# Mutating a nanobody against a carrot HMA domain-containing protein

The starting design is a 114-residue nanobody with no reliably predicted way of sitting on its target, an HMA domain-containing protein from carrot (Daucus carota subsp. sativus).

Target sequence: MLALYFNFVFTVLISSDSAQKIELKVNMKCQKCRTEVLKAVTKVPGVDHVSANVENEVVTIIGDVDPVLVTSKVRKAGKRAEIIGVGPARREN

Starting nanobody: QVQLQESGGGLVQAGGSLRLSCAASGSISSNDIVGWYRQAPGKQREFVAISDEDDNILAGSVKGRFTISRDNAKNTVYLQMNSLEPEDTAVYYCNVFIDDTLYWGQGTQVTVSA

Structure prediction before any mutation:
């Protein structure tokens, strides 16, 4: 159970049955590369949260987001990107 | 931890103008991403405008009518909205992406009457 969605306004705004968790494998080995990926992702409709882990090269996107569109935006930023997971969203603490 | 506060929303007649402001409690640098988004009832939150160091990007539905700007010395982001239409009615949110975290404001209501 996501504890944060019991907070009155914040939980309601973030918990959505339509929200997805999208995981991309992206070739980003430096912090500057990571920043460029995150900038590209934020241009996509529906993004609520995004993080990028340089060590395992995974970008995690949470929101009502088209997985194909977000992958395309990352590729247009000059990165190799592959969808490695799409499923129902679960808010991280 | 950055807090964002939108202001400048309200009720306006079609064809009118509003200027939204988004004040940040922390510093916004020139290469931080800032943006405006909106959510109408029953619809997905959609991007309206995004500004980074190199580009200002507007959604197609507002291009030519809306302008994003920022004053980094005041840690403030603006959305100038001209030629407003009833379809622009929504809660408008600003966001900033600083140090790998998206920070969202609480939103300001814009209502455009016919």
């Amino acid at each position: 159970m996501l504890a944060l969605y019991f907070n009155f306004v914040f939980t309601v705004l973030i918990s959505s049955d339509s929200a997805q968790k999208i995981e991309l494998k992206v070739n980003m080995k430096c912090q500057k590369c990571r920043t460029e990926v995150l900038k590209a992702v934020t241009k996509v409709p529906g993004v609520d949260h995004v993080s990028a882990n340089v060590e395992n090269e995974v970008v995690t996107i949470i929101g009502d987001v088209d997985p194909v569109l977000v992958t395309s935006k990352v590729r247009k930023a000059g990165k190799r990107a592959e969808i490695i997971g799409v499923g129902p969203a679960r808010r991280e603490n | 931890q950055v807090q964002l506060q939108e202001s400048g929303g309200g009720l306006v007649q079609a064809g009118g103008s509003l200027r939204l402001s988004c004040a940040a409690s922390g510093s916004i640098s020139s290469n931080d991403i800032v943006g405006w988004y909106r959510q109408a009832p029953g619809k997905q939150r959609e991007f309206v405008a995004i500004s980074d160091e190199d580009d200002n990007i507007l959604a197609g539905s507002v291009k030519g009518r809306f302008t994003i700007s920022r004053d980094n010395a005041k840690n403030t982001v603006y959305l100038q909205m001209n030629s407003l239409e009833p379809e622009d009615t929504a809660v408008y949110y600003c966001n900033v992406f600083i140090d790998d975290t998206l920070y969202w404001g609480q939103g300001t209501q814009v209502t455009v009457s016919a």

All structures and binding outcomes here are predictions, with no experimental measurements behind them. Each trial mutates the running best, and residues are numbered sequentially along each chain, not by an antibody scheme.

## Trial 1: I50M+D99P

I50 lies in the binder's CDR2 and D99 in CDR3, and neither has contacts that can yet be assigned. With I50M+D99P, predicted binding improves, making this the running best.

A defined pose appears, with M50 against target K39 and K43, while P99 has no consistent partner. Flexible methionine may suit the lysines' hydrocarbon stems, and proline may stiffen CDR3, but their effects cannot be separated.

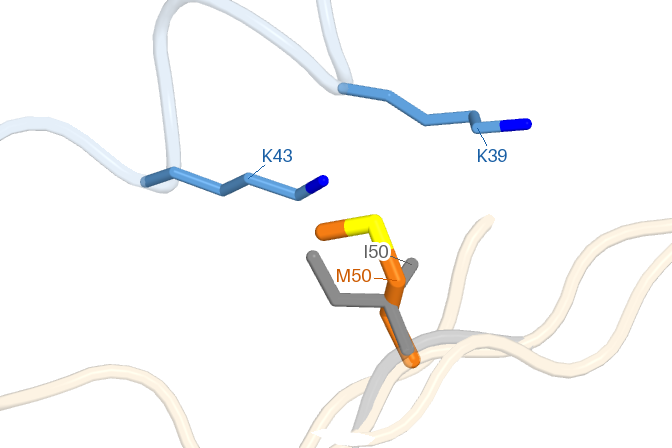
I50M near target K39 and K43, with the old binder laid onto the new pose (old side chain gray, new orange, target residues blue). Here and below, any dashes link polar atoms that lie close in one sampled model; the description keeps to bonds found in a majority of the models.

## Trial 2: I33V

I33, in CDR1, rests against target T35 and K39. The I33V variant is predicted to perform worse than the running best, so isoleucine stays.

Valine keeps both contacts, and binder D55 gains a salt bridge to target K39. The contacts do not explain the decline, though the smaller side chain may fit less snugly.

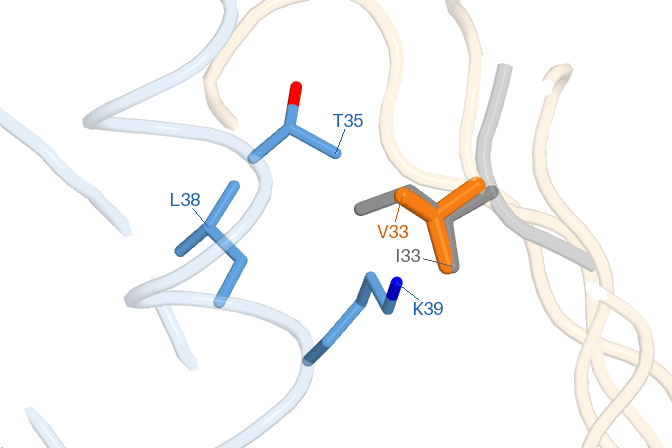
I33V beside target T35, L38 and K39.

## Trial 3: D55S

D55, in CDR2, sits near target E36, another negative charge. If tested, D55S is expected to come out behind the running best, and it is dropped.

Serine only grazes target K39. Removing an apparent repulsion is not enough, perhaps because aspartate's charge also suits that nearby lysine.

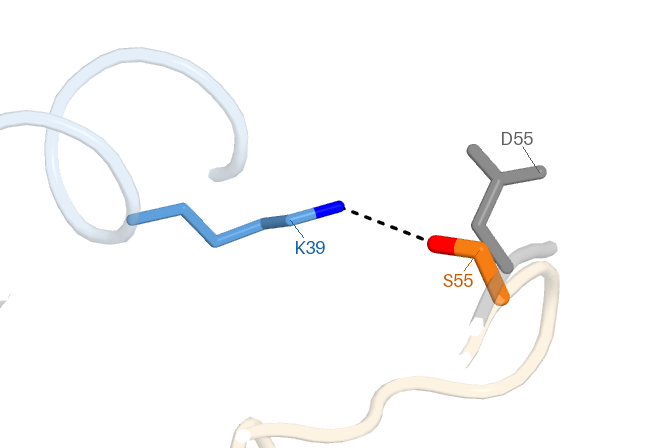
D55S with target K39.

## Trial 4: T101V

T101, in CDR3, lightly touches target V50. T101V is predicted to make the nanobody a tighter binder and is carried forward.

Valine brushes target V50 and S51, while packing is lost between binder Q44 and target P45, and between binder D100 and target R34. Contacts alone hardly explain the gain. Valine keeps threonine's branched shape without the hydroxyl, which may suit an extended backbone beside the target's strand.

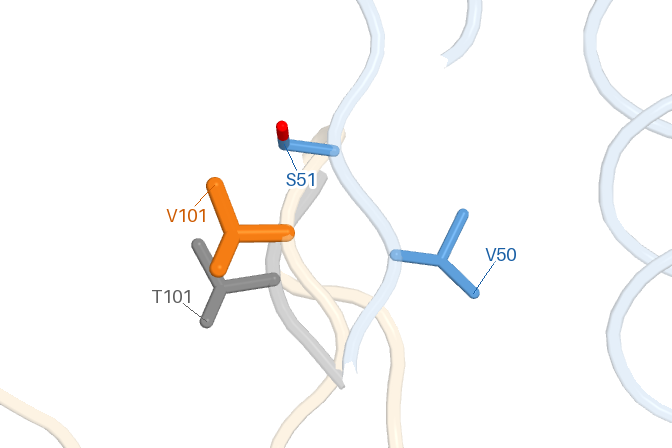
T101V beside target V50 and S51.

## Trial 5: V101A

The binder's new V101 makes only glancing contact with target V50 and S51. With V101A, computed binding deteriorates sharply, so valine stays.

Alanine has no stable contact. Binder Y37 and Q44 gain hydrogen bonds, but I33 loses its packing on target K39, and binder D52 on target T35. Valine and threonine both favor strand conformations more than alanine does, so this position may chiefly shape CDR3.

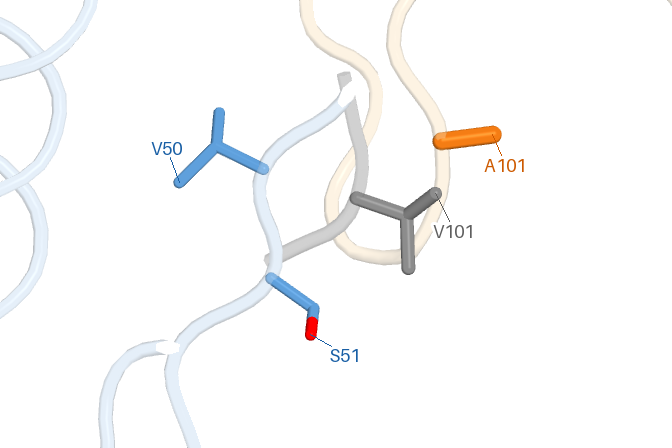
V101A beside target V50 and S51.

## Trial 6: N31S

N31, in CDR1, just reaches target Q31. In the model, the N31S variant performs on par with the running best, which is retained.

Serine makes the same faint contact, and binder D100 regains packing on target R34. So marginal a contact probably does little to distinguish two small polar residues.

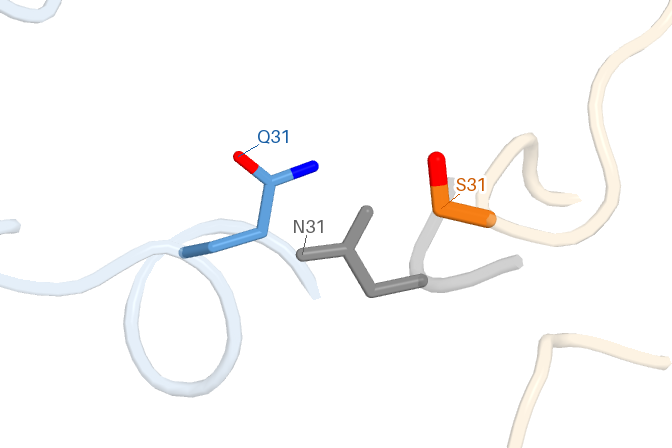
N31S next to target Q31.

## Trial 7: L102I

L102, in CDR3, lies against target T42 and V50 and shares a backbone hydrogen bond with the latter. L102I is expected to come out far behind the running best and is discarded.

The pose shifts, and isoleucine meets target H49 instead. Binder D52 leaves target T35, and binder D54 loses a salt bridge to target K32. Branching closer to the backbone probably disturbs the pairing with the target's strand, even though side-chain size is unchanged.

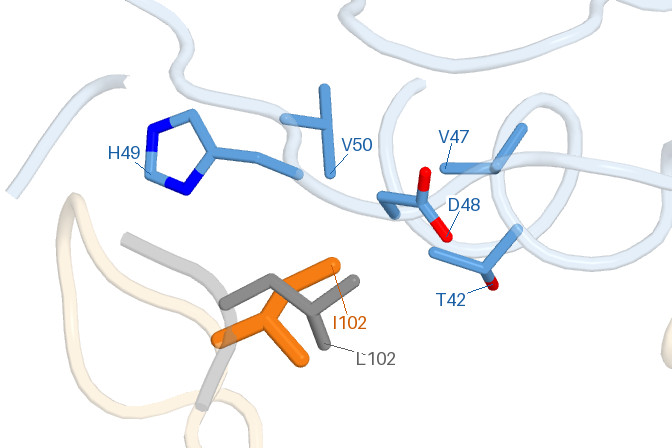
L102I with target T42, H49 and V50.

## Trial 8: N95Y+L102I

In CDR3, N95 skims target T42, while binder L102 engages target T42 and V50. N95Y+L102I is predicted to give a much looser binder, and neither mutation is kept.

No reliable pose remains. L102I is already damaging alone, so the tyrosine's own effect is unclear.

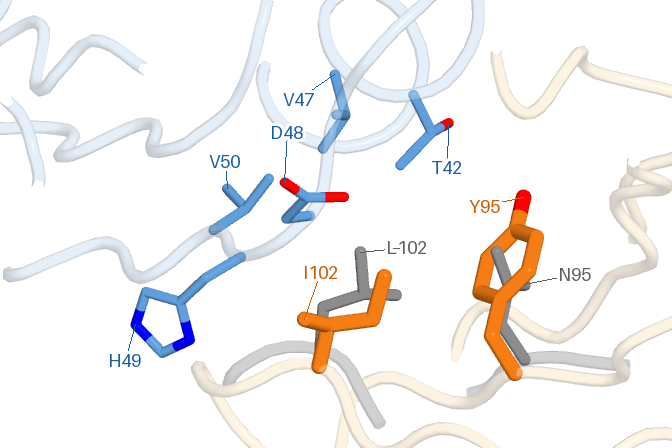
N95Y+L102I with target T42 and V47 through V50.

## Trial 9: D100I

D100, in CDR3, forms a salt bridge with target R34 and meets target A52 through packing and a backbone hydrogen bond. With D100I, predicted binding weakens, leaving the running best unchanged.

Isoleucine preserves both interactions with target A52 and lies against target R34 and L38. The added nonpolar contact apparently cannot replace a polar partner for the arginine.

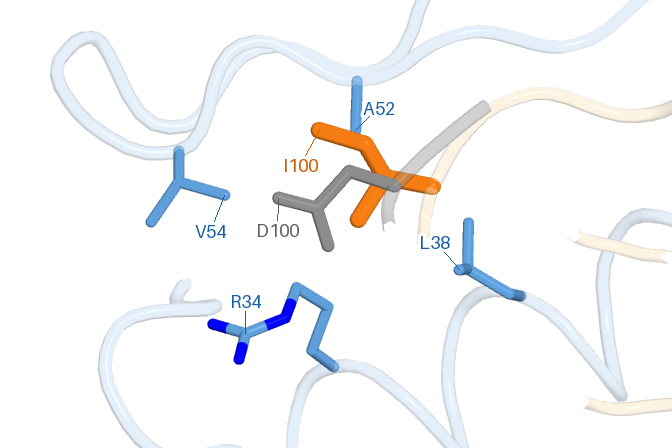
D100I among target R34, L38, A52 and V54.

## Trial 10: D100N

The same binder aspartate, paired with target R34 and A52, now becomes its neutral amide. The D100N variant is predicted to outperform the running best and replaces it.

Asparagine hydrogen-bonds to target R34 and keeps the A52 interactions, while binder N31 gains a hydrogen bond to target Q31. Taken with D100I, this suggests that the position rewards hydrogen bonding without requiring a charge.

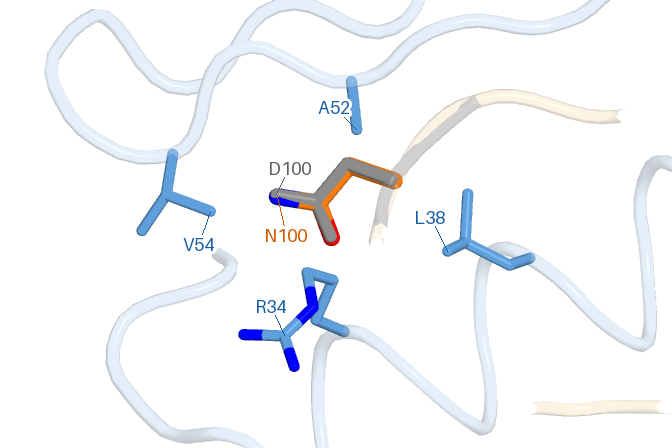
D100N among target R34, L38, A52 and V54.

## Trial 11: I33V

In the current design, binder I33 contacts target L38 as well as T35 and K39. I33V is expected to fall behind the running best and is again set aside.

Valine retains target T35 and K39 but misses L38. Isoleucine's extra carbon probably supplies the reach to this nonpolar spot on the helix.

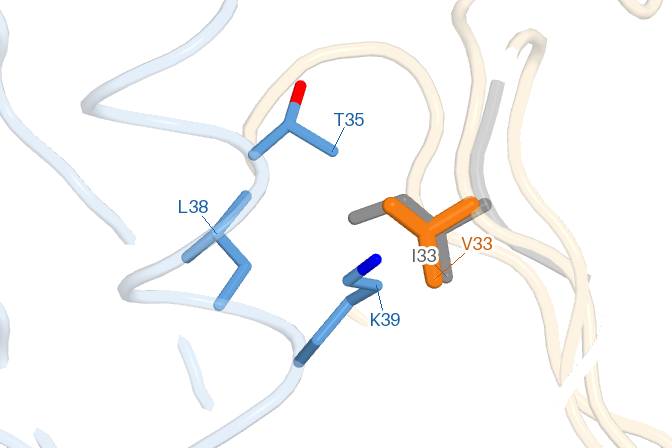
I33V against target T35, L38 and K39.

## Trial 12: F97V+L102R

In CDR3, F97 covers target L38, T42 and V50, and binder L102 shares the last two. F97V+L102R makes a far looser binder in the model and is not kept.

The variant has no dependable pose. Shrinking one hydrophobic residue and charging the other probably spoils the fit to this largely nonpolar patch, though neither change is tested alone.

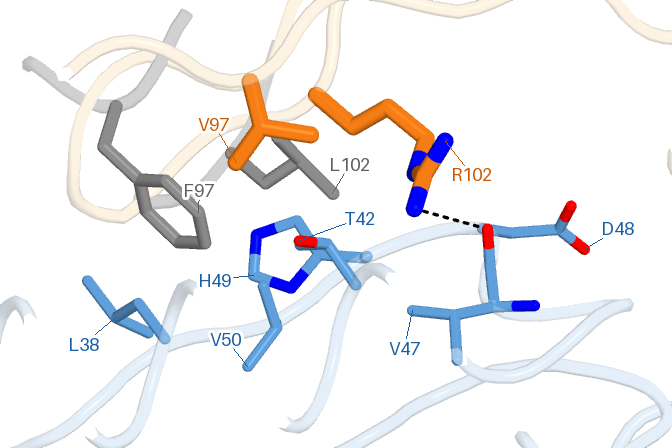
F97V+L102R around target L38, T42 and V50.

## Trial 13: I33V+N95L

Binder I33 spans target T35, L38 and K39, while binder N95 grazes target T42. With I33V+N95L, predicted binding deteriorates greatly, and the running best stands.

Valine holds only target T35, leucine finds no lasting contact, and binder M50 loses target K43. The drop exceeds that for I33V alone, suggesting that N95L adds harm, at least in this combination.

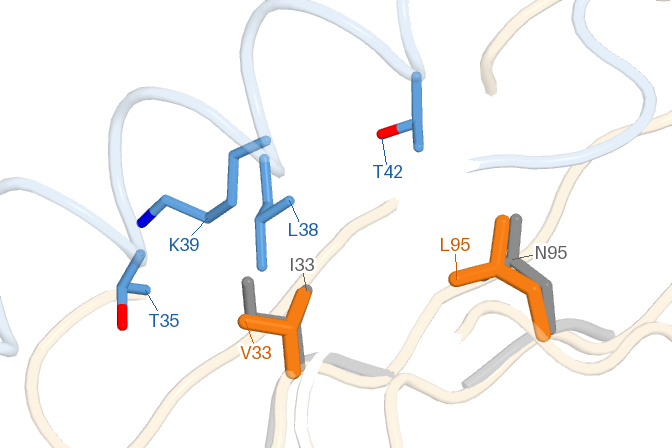
I33V+N95L with target T35, L38, K39 and T42.

## Trial 14: D55W+N100M

Binder D55 lies near target E36, and binder N100 hydrogen-bonds to target R34 and A52. The D55W+N100M variant is predicted to perform far worse than the running best and is dropped.

It cannot be placed with confidence. Methionine lacks asparagine's amide and tryptophan adds considerable bulk to CDR2, so either or both could be responsible.

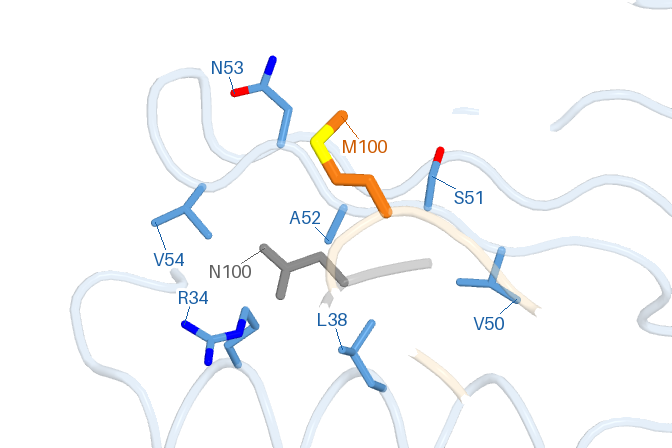
N100M near target R34, L38 and A52, with the variant laid onto the earlier design's pose.

## Trial 15: D55P

Binder D55, the neighbor of target E36, now changes alone to proline. D55P is expected to trail the running best by a wide margin, so aspartate remains.

Again no clear pose emerges. Proline removes the charge, as serine does, but also restricts the backbone, which may distort the CDR2 turn.

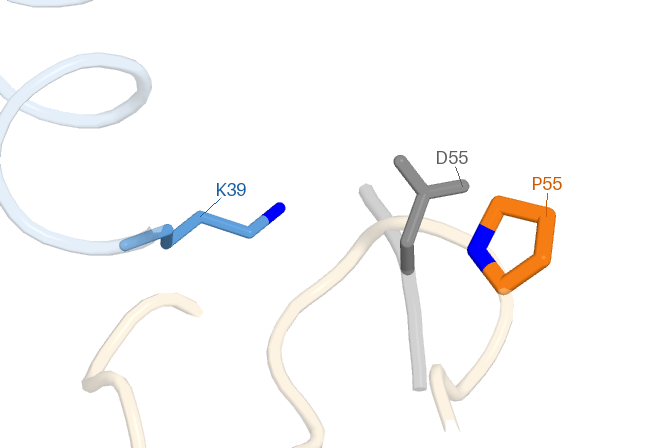
D55P with target K39.

## Trial 16: N31I+I57D

N31, in CDR1, hydrogen-bonds to target Q31, while I57, in CDR2, brushes target K39 and K43. N31I+I57D is predicted to make a tighter binder and becomes the running best.

Binder I31 has no steady partner, but D57 forms a salt bridge with target K43, and binder D32 gains one with target R34. Binder Y37 and Q44 gain packing on target K43 and P45, respectively. In exchange, binder R45 loses its salt bridge to target D48, and target T42 loses a hydrogen bond from binder Y37 and packing from binder F97. Better charge pairing along the helix is a plausible reason for the gain, but neither mutation can be credited separately.

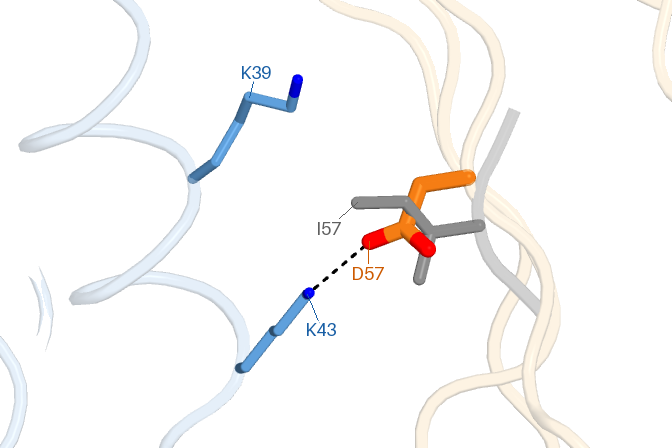
I57D beside target K39 and K43.

## The resulting design: N31I+I50M+I57D+D99P+D100N+T101V

The overall best design has a confidently modelled interface and is predicted to bind far better than the start.

Final sequence: QVQLQESGGGLVQAGGSLRLSCAASGSISSIDIVGWYRQAPGKQREFVAMSDEDDNDLAGSVKGRFTISRDNAKNTVYLQMNSLEPEDTAVYYCNVFIPNVLYWGQGTQVTVSA

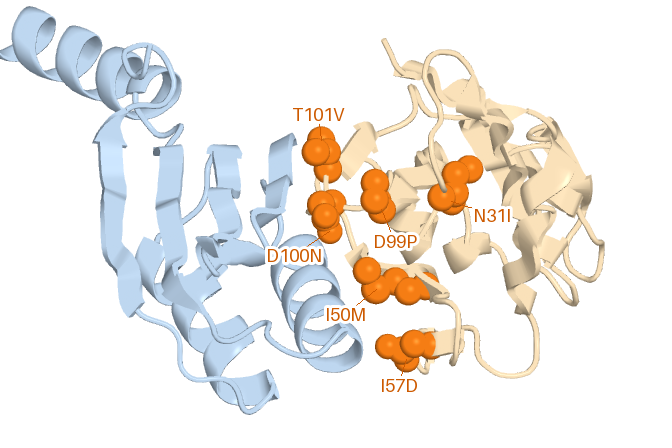
The final complex, with the target pale blue, the binder pale orange and side chains that differ from the start as orange spheres.

## What this target wants from a binder

The predictions favor hydrophobic cover over the target's helix and adjoining strand. Binder I33 reaches target T35, L38 and K39, binder M50 lies on target K39, T42 and K43, and binder F97 and L102 share target V50. The binder's framework extends the interface through Y37, Q44, R45, F47 and W104.

They also favor a CDR3 that pairs with the strand, with backbone hydrogen bonds from binder N100 and L102 to target A52 and V50. Among the residues tried, the best are a neutral amide at binder position 100, a branched nonpolar valine at 101 and leucine at 102. Around this core, acidic side chains suit the basic helix: binder D32, D52 and D57 pair with target R34, K39 and K43, respectively.

The predictions argue against shortening binder I33 or V101, changing the branching of L102, or putting a nonpolar residue at 100. They also disfavor the replacements tried for binder D55, despite its like-charged neighbor. Mutations at binder N95 and F97 fare poorly too, but appear only in pairs, so that warning is less certain.